Designing a minibinder against the acetyltransferase YpeA

A surface that mixes oily side chains with acidic ones poses a chemical dilemma: a binder must cover the nonpolar parts without stripping water from charges that it cannot pair. This site on the bacterial acetyltransferase YpeA was such a surface, formed mostly by helices. Every structure and every effect on binding described here came from calculation, not experiment.

Target sequence: MAPDSDIGIRAATIDDLAAIFHLGEKVFTSQEVSNLYRTWDEYEVTALFNSEPEHLVVAEAKGRVVGFAMGTTIEKARSAWNYGHLLWLGIDPDFARQGIGGRLFERFREVMESGGVRMLLVDTQADNHAAIDFFRRRGFENPTDHVYMTLNLRKDEA

Starting binder, 66 residues: SFEEALERLKRILGEEYPEILLNIIEREARAGRLTERSREILEDLAEGLTPEQRARYERIKAIAQQ

Predicted structure:
Amino acid sequence: MAPDSDIGIRAATIDDLAAIFHLGEKVFTSQEVSNLYRTWDEYEVTALFNSEPEHLVVAEAKGRVVGFAMGTTIEKARSAWNYGHLLWLGIDPDFARQGIGGRLFERFREVMESGGVRMLLVDTQADNHAAIDFFRRRGFENPTDHVYMTLNLRKDEA
Amino acid sequence: SFEEALERLKRILGEEYPEILLNIIEREARAGRLTERSREILEDLAEGLTPEQRARYERIKAIAQQ
Repeated sequence: MAPDSDIGIRAATIDDLAAIFHLGEKVFTSQEVSNLYRTWDEYEVTALFNSEPEHLVVAEAKGRVVGFAMGTTIEKARSAWNYGHLLWLGIDPDFARQGIGGRLFERFREVMESGGVRMLLVDTQADNHAAIDFFRRRGFENPTDHVYMTLNLRKDEA
Repeated sequence: SFEEALERLKRILGEEYPEILLNIIEREARAGRLTERSREILEDLAEGLTPEQRARYERIKAIAQQ
């Protein structure tokens, strides 16, 4: 296990995409689908890196990507505020509990702030207490519950 | 391997592959951050470009030679 001083936080480059794809598949596809509104999609990752490269940040240990944060900006036509949305924050499980998630978030926040973002949004399942606690410790407030419901229009078919 | 990653990107991006990769590589070139891998991707793109994409490809090559 590398010491904390050996882990660097930096902007992603094209050379990082393969490692990001691998890590995202490892971290985000091993969980059950929650609410069916967001699934890991490498096309979305590449498209966002193409359009908003500064919003994809990686954690590197000895030449390996061991974590990343990625998000996008939201411009609301009737608001004076620019919003940022943290979409993915993933850490290699072998490097968990070393503060890497916090360092990735802080760099992501700094990049968003420097670009004029006034408010950051994050979403997670209401029963994901670890994620909720993580974000509360970093200043997120005012959680709002949403209900997603489904109607299976094909349940009568064989 | 890098070759496997490149083939994966081609499959994922399909017809958008040349345009997206040229945009990313041009951005890296203007920042003075072209890598050997980025140059390999650029060479791989050389065939099959539209006239507009070829003009962009040539601009990237000019930047990279400075």

In the starting model, the binder's first helix lay against target Ala18, Phe21, Glu42 and Tyr43, its second covered Ile14, Phe49 and Asn50, and the following loop reached Asp15. Each trial made several replacements in the incumbent, the best design so far, and was compared with it. Below, replacements always refer to the binder.

Trial 1 changed Leu9 to Asp and Arg37 to Ser, producing a much poorer predicted binder. Leu9, in the first helix, had rested on target Phe21, and Arg37, in the third, on target Asp15. The variant could not be placed reliably, so its contacts were unknown. A carboxylate beside an aromatic ring may have been costly, as may losing a positive charge near an acid.

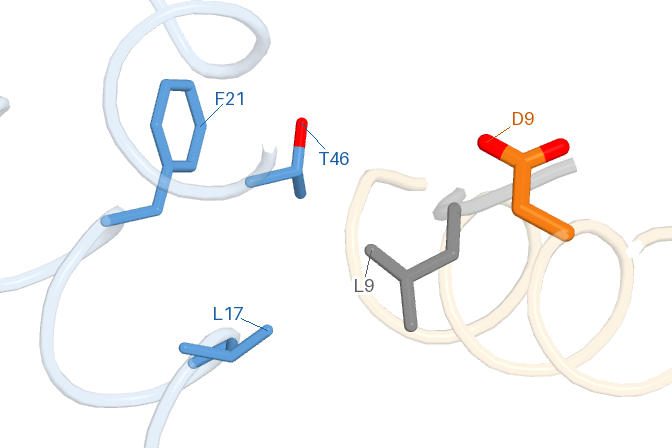
Leu9 to Asp near target Leu17, Phe21 and Thr46, with the old side chain gray, the new one orange and target residues blue. Only one of the repeated predictions is pictured each time, with dashes for its possible hydrogen bonds; the text follows the consensus of the predictions, so the two can differ.

Trial 2, Ile20 to Ala with Thr35 to Ser, gave a predicted loss. Ile20 in the second helix had leaned on target Asn50, while Thr35 in the loop had hydrogen-bonded to target Asp15. No dependable pose emerged. Both replacements removed carbon and may have loosened the fit, although serine retained a hydroxyl.

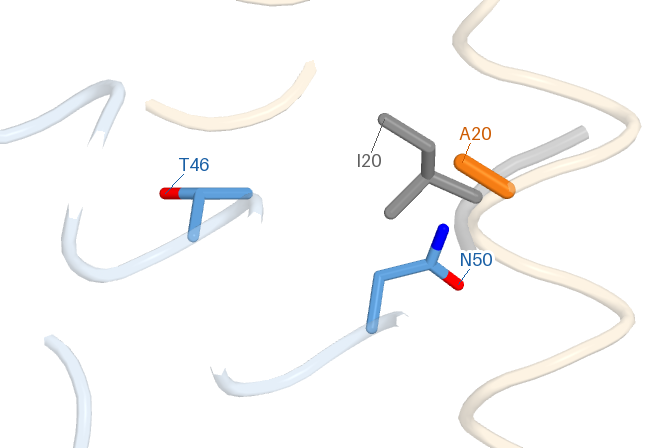
Ile20 to Ala, shown with target Thr46 and Asn50.

Trial 3 combined Arg27 to Gln, Glu28 to Met and Thr35 to Ser, and was strongly disfavored by the calculation. From the second helix, Arg27 had hydrogen-bonded to the target backbone at Phe49 and Asn50, and Glu28 to the backbone at Ile14. The new pose was uncertain, but glutamine has less reach than arginine, and methionine is a poor substitute for a carboxylate as a hydrogen-bond acceptor.

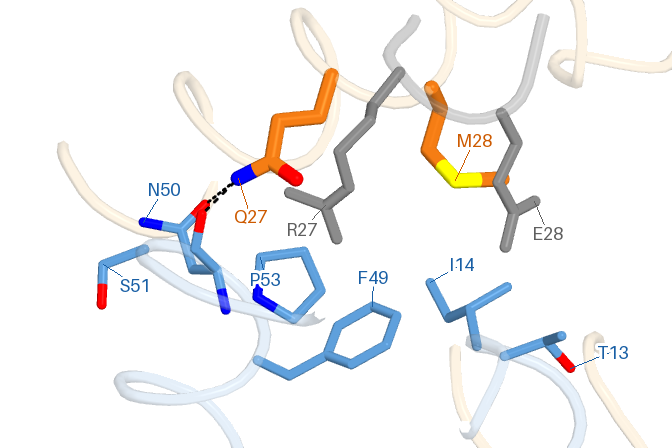
Arg27 to Gln and Glu28 to Met beside target Ile14, Phe49, Asn50 and Pro53.

In trial 4, Glu16 to Lys and Ile24 to Val brought a large predicted loss. Glu16 had hydrogen-bonded to target Tyr43, and Ile24 had sat among target Ile14, Phe49 and Asn50. With no trustworthy pose to inspect, either the charge reversal or valine's shorter reach could have been responsible.

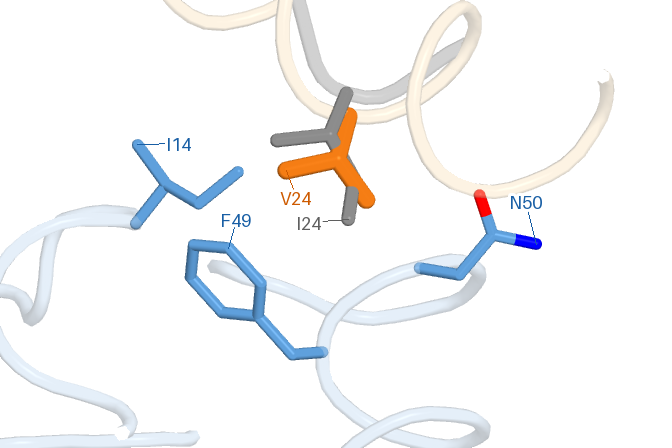
Ile24 to Val among target Ile14, Phe49 and Asn50.

Trial 5 changed Arg8 to Lys, Ile24 to Val and Arg27 to Lys, yielding a poorer predicted binder. Arg8 had formed salt bridges with target Glu25 and Glu42. The variant's placement was unresolved. Its charge was unchanged, which pointed toward shape: valine fills less space, and lysine at 27 lacks the broad guanidinium group that can span neighboring backbone carbonyls.

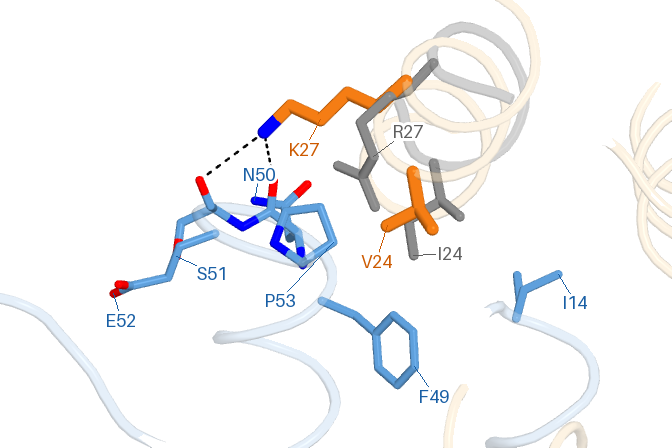
Arg27 to Lys and Ile24 to Val near target Ile14, Phe49, Asn50 and Pro53.

Trial 6 changed Ala5 to Tyr, Ile12 to Lys and Ile24 to Met, and the result was a much better predicted binder. Ala5 had touched only target Ala18; tyrosine also reached Leu17, Phe21 and Glu42 and hydrogen-bonded to Thr46. Lys12 gave up isoleucine's contact with target Phe21, stayed against Glu42 and Tyr43, and added a salt bridge to Asp41. Flexible Met24 kept isoleucine's partners and extended to target Leu17 and Thr46.

Fuller packing and charge pairing probably outweighed the lost contacts, which included binder Glu16's hydrogen bond to target Tyr43, though no replacement could be credited alone. This variant became the incumbent.

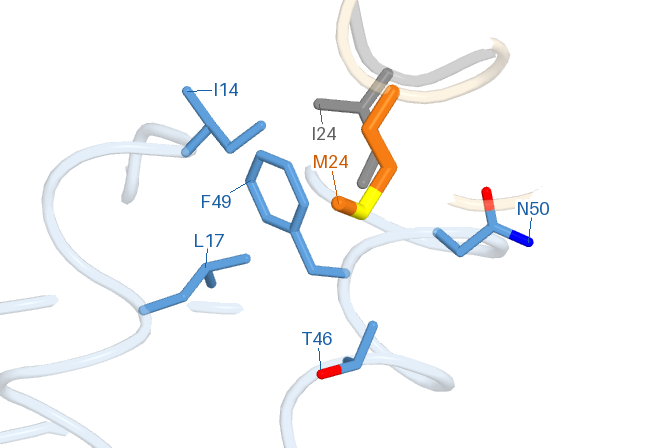
Ile24 to Met among target Ile14, Leu17, Thr46, Phe49 and Asn50.

Trial 7, Leu13 to Pro with Leu21 to Thr, was heavily disfavored by the calculation. Leu13 had lain against target Tyr43, whereas Leu21 by now had no persistent target contact. The variant lacked a reliable pose. Proline cannot donate a backbone hydrogen bond and may have disturbed the first helix, while threonine is less suited to helices than leucine.

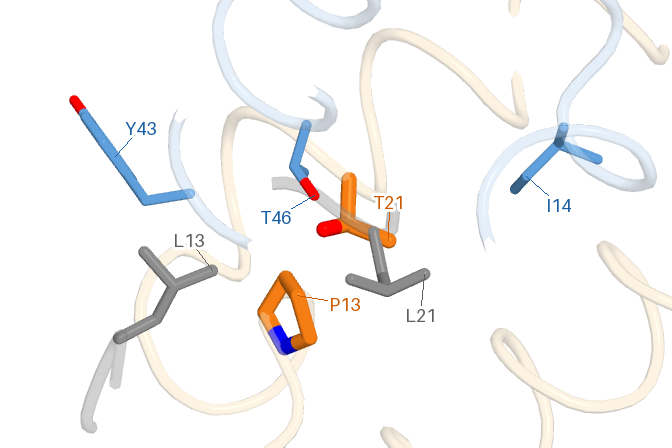
Leu13 to Pro and Leu21 to Thr, overlaid on the incumbent's pose near target Ile14, Tyr43 and Thr46.

In trial 8, Glu4 to Arg and Leu21 to Phe produced a predicted gain. The binder's new Phe21 reached target Thr46, which leucine had not, while Arg4 lost glutamate's contact with target His22 and found no stable partner. Added packing or a more positive charge facing this acidic site may have helped. Both replacements were carried forward.

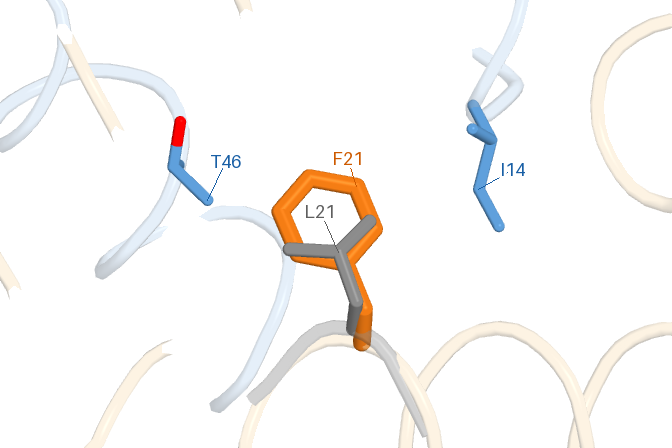
Leu21 to Phe, shown with target Ile14 and Thr46.

Trial 9 changed Tyr5 to Gln, Ile20 to Arg and Met24 to Tyr, for a large predicted loss. Tyr5 and Met24 had each nestled among several target residues, and Ile20 had met target Asn50. No convincing pose remained. Glutamine probably could not replace the ring's packing, and a rigid tyrosine may have fitted badly where methionine could bend.

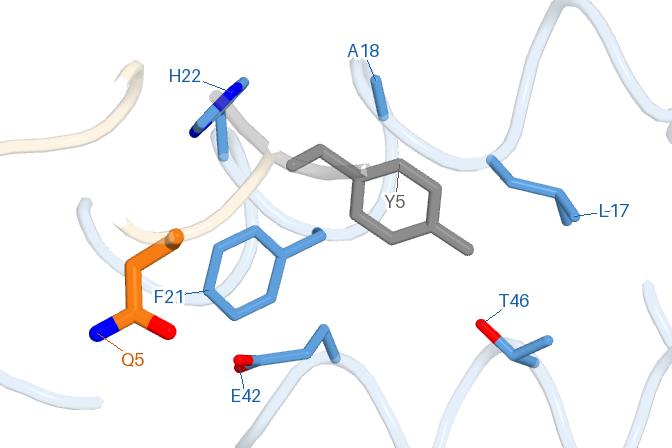
Tyr5 to Gln, overlaid on the incumbent's pose near target Leu17, Ala18, Phe21, Glu42 and Thr46.

Trial 10 combined Phe2 to Asp, Arg8 to Lys and Leu9 to Ile, and was favored by the calculation. Asp2 touched target Ala18 as phenylalanine had, and Ile9 preserved leucine's latest contacts, with target Glu42 and Thr46. Lys8 lost the salt bridge to target Glu42 but lay against both it and Phe21. Meanwhile binder Arg4 gained a hydrogen bond to target His22 and a salt bridge to Glu25, so the benefit may have been partly indirect. This became the incumbent, showing that lysine at 8, also present in trial 5, could be accommodated.

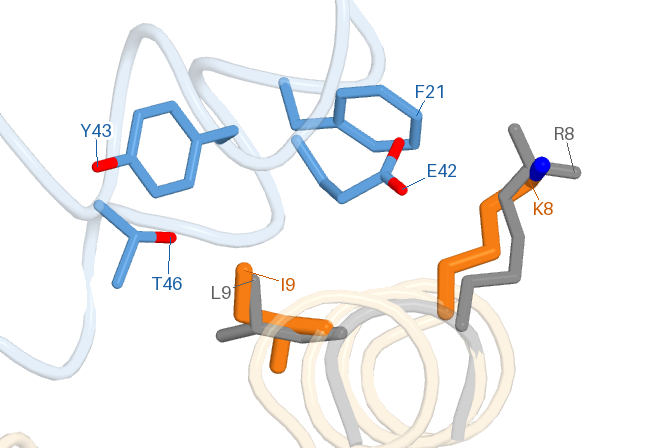
Leu9 to Ile and Arg8 to Lys beside target Phe21, Glu42, Tyr43 and Thr46.

Trial 11 changed Met24 to Gln, Arg27 to Asn and Glu28 to Arg, making a far poorer predicted binder. The original residues had supplied the second helix's main packing and its hydrogen bonds to the target backbone. The new arrangement was uncertain, but an amide suits the nonpolar patch less well, asparagine is short, and arginine cannot accept glutamate's hydrogen bond.

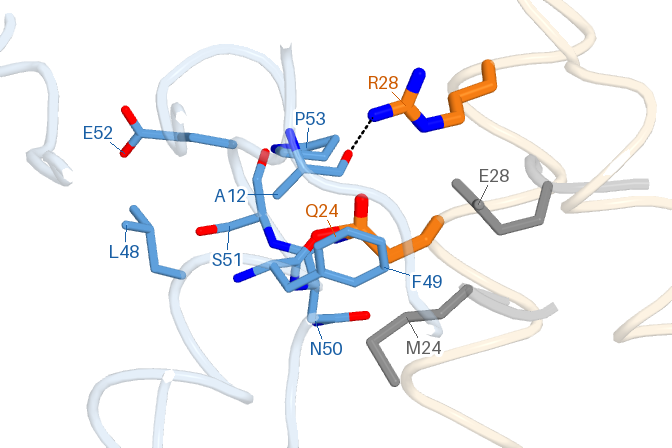
Met24 to Gln and Glu28 to Arg, shown with target Ala12, Phe49, Asn50 and Pro53.

The calculation disfavored trial 12, which made Asp2 to Trp, Arg27 to Gln and Glu28 to Tyr. Trp2, despite its size, still touched only target Ala18. Gln27 merely grazed target Asn50, losing arginine's backbone hydrogen bonds and its contact with Pro53. Tyr28 lay against target Thr13 and Phe49 but lost the bond to Ile14's backbone. Aromatic bulk apparently did not repay those polar contacts.

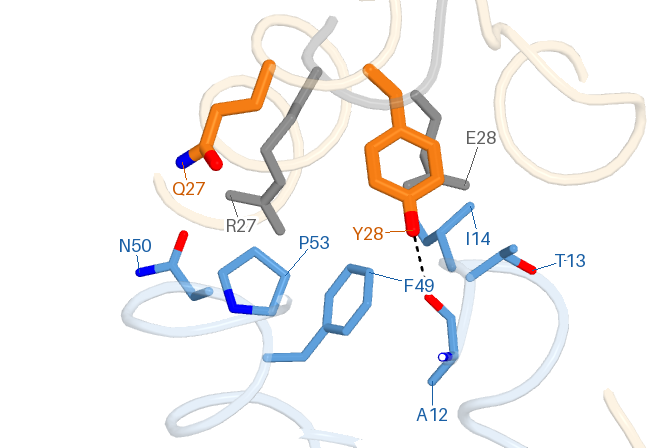
Glu28 to Tyr and Arg27 to Gln near target Thr13, Ile14, Phe49, Asn50 and Pro53.

Trial 13 changed Lys8 to Glu, Thr35 to Val and Ser38 to Met, with a large predicted loss. Lys8 had lain against target Glu42, Thr35 had hydrogen-bonded to Asp15, and Ser38 in the third helix had only brushed Ile14 and Asp15. Without a credible pose, the plausible causes included repulsion between acids, the missing hydroxyl and crowding by methionine.

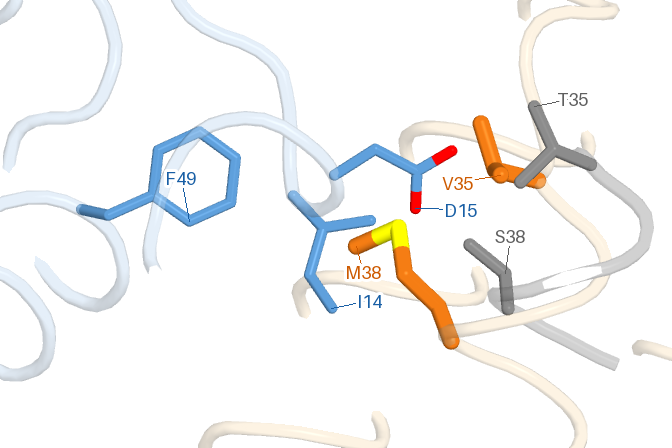
Ser38 to Met and Thr35 to Val, overlaid on the incumbent's pose near target Ile14, Asp15 and Phe49.

Trial 14, comprising Ile9 to Glu, Ile25 to Gly and Arg33 to Gln, was sharply disfavored by the calculation. Ile9 had rested on target Glu42 and Thr46, while the other two scarcely met the target. The variant could not be positioned with confidence. An acid at 9 again accompanied a loss, perhaps through repulsion from Glu42, and glycine may have destabilized the second helix.

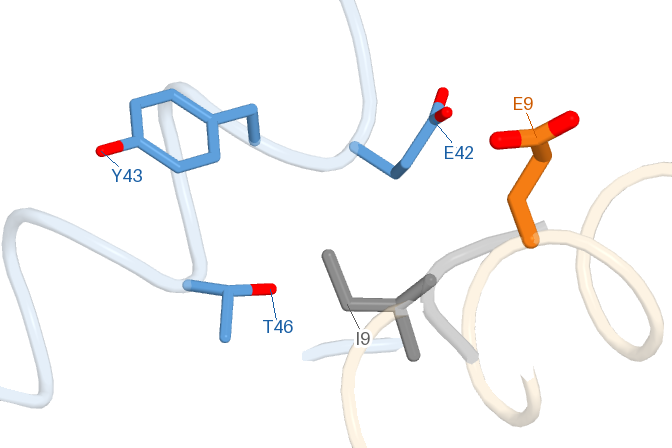
Ile9 to Glu, overlaid on the incumbent's pose beside target Glu42, Tyr43 and Thr46.

In trial 15, Ile25 to Val and Glu28 to Tyr gave a much poorer predicted binder. Ile25 had only skimmed target Ile14, whereas Glu28 had bonded to its backbone. No firm pose was found. Losing that bond was a likely cost, but the contacts did not explain why this variant fared worse than trial 12, which also carried Tyr28.

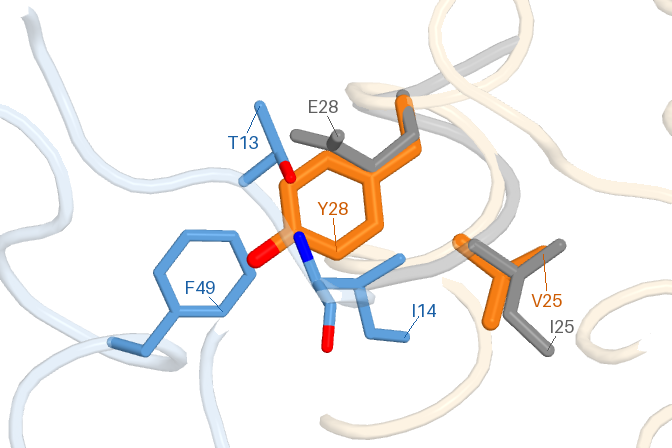
Glu28 to Tyr and Ile25 to Val, overlaid on the incumbent's pose near target Thr13, Ile14 and Phe49.

A large predicted loss followed Tyr5 to Leu and Arg27 to Leu in trial 16. Tyr5 had hydrogen-bonded to target Thr46, and Arg27 to the backbone at Phe49 and Asn50. The pose became unreliable, possibly because a leucine side chain can make none of these bonds.

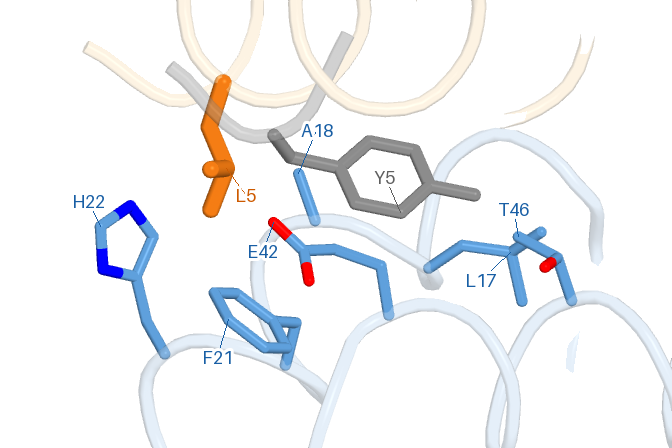
Tyr5 to Leu among target Leu17, Ala18, Phe21, Glu42 and Thr46.

Trial 17, Tyr5 to Phe with Lys12 to Tyr, also yielded a far poorer predicted binder. Phe5 kept tyrosine's packing but lacked the hydroxyl that had bonded to target Thr46. Tyr12 touched only target Tyr43, losing the Asp41 salt bridge and the Glu42 contact. These polar interactions probably mattered, though their shares could not be separated.

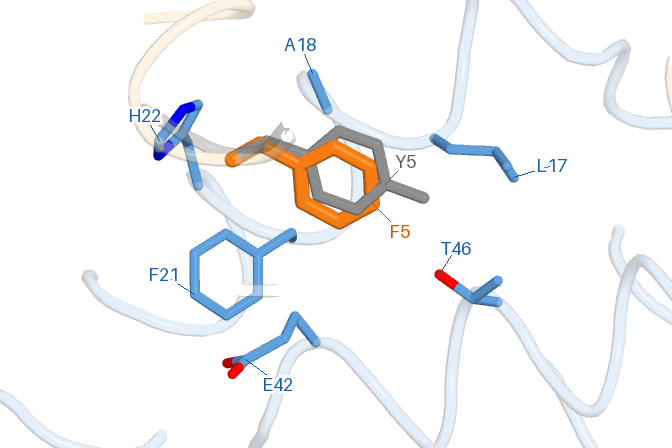
Tyr5 to Phe among target Leu17, Ala18, Phe21, Glu42 and Thr46.

The best design was therefore that of trial 10, a much better predicted binder than the start, with a confidently modelled interface. It carried Asp2, Arg4, Tyr5, Lys8, Ile9, Lys12, Phe21 and Met24.

Final binder: SDERYLEKIKRKLGEEYPEIFLNMIEREARAGRLTERSREILEDLAEGLTPEQRARYERIKAIAQQ

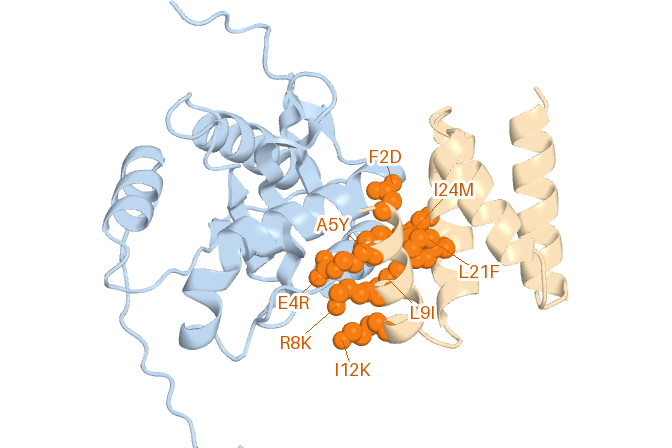
The final complex, with the target pale blue, the binder pale orange and side chains that differ from the start as orange spheres.

Because replacements always came in groups, the lessons remained inferences. For packing, the predictions favored tyrosine at binder position 5, with its ring against target Leu17, Ala18 and Phe21 and its hydroxyl at Thr46, and flexible, nonpolar methionine at 24, against target Ile14 and Phe49. Hydrophobic side chains at binder positions 9, 13, 20 and 21 supported these.

Around them, the predictions favored positive residues at binder positions 4, 8 and 12, facing target Glu25, Glu42 and Asp41, respectively. They also favored keeping binder Arg27 and Glu28 for their hydrogen bonds to the target backbone, and Thr35 for target Asp15. They disfavored designs with acids at 8 or 9, proline or glycine within the contacting helices, valine, tyrosine or glutamine at 24, or nonpolar bulk in place of a well-paired polar group.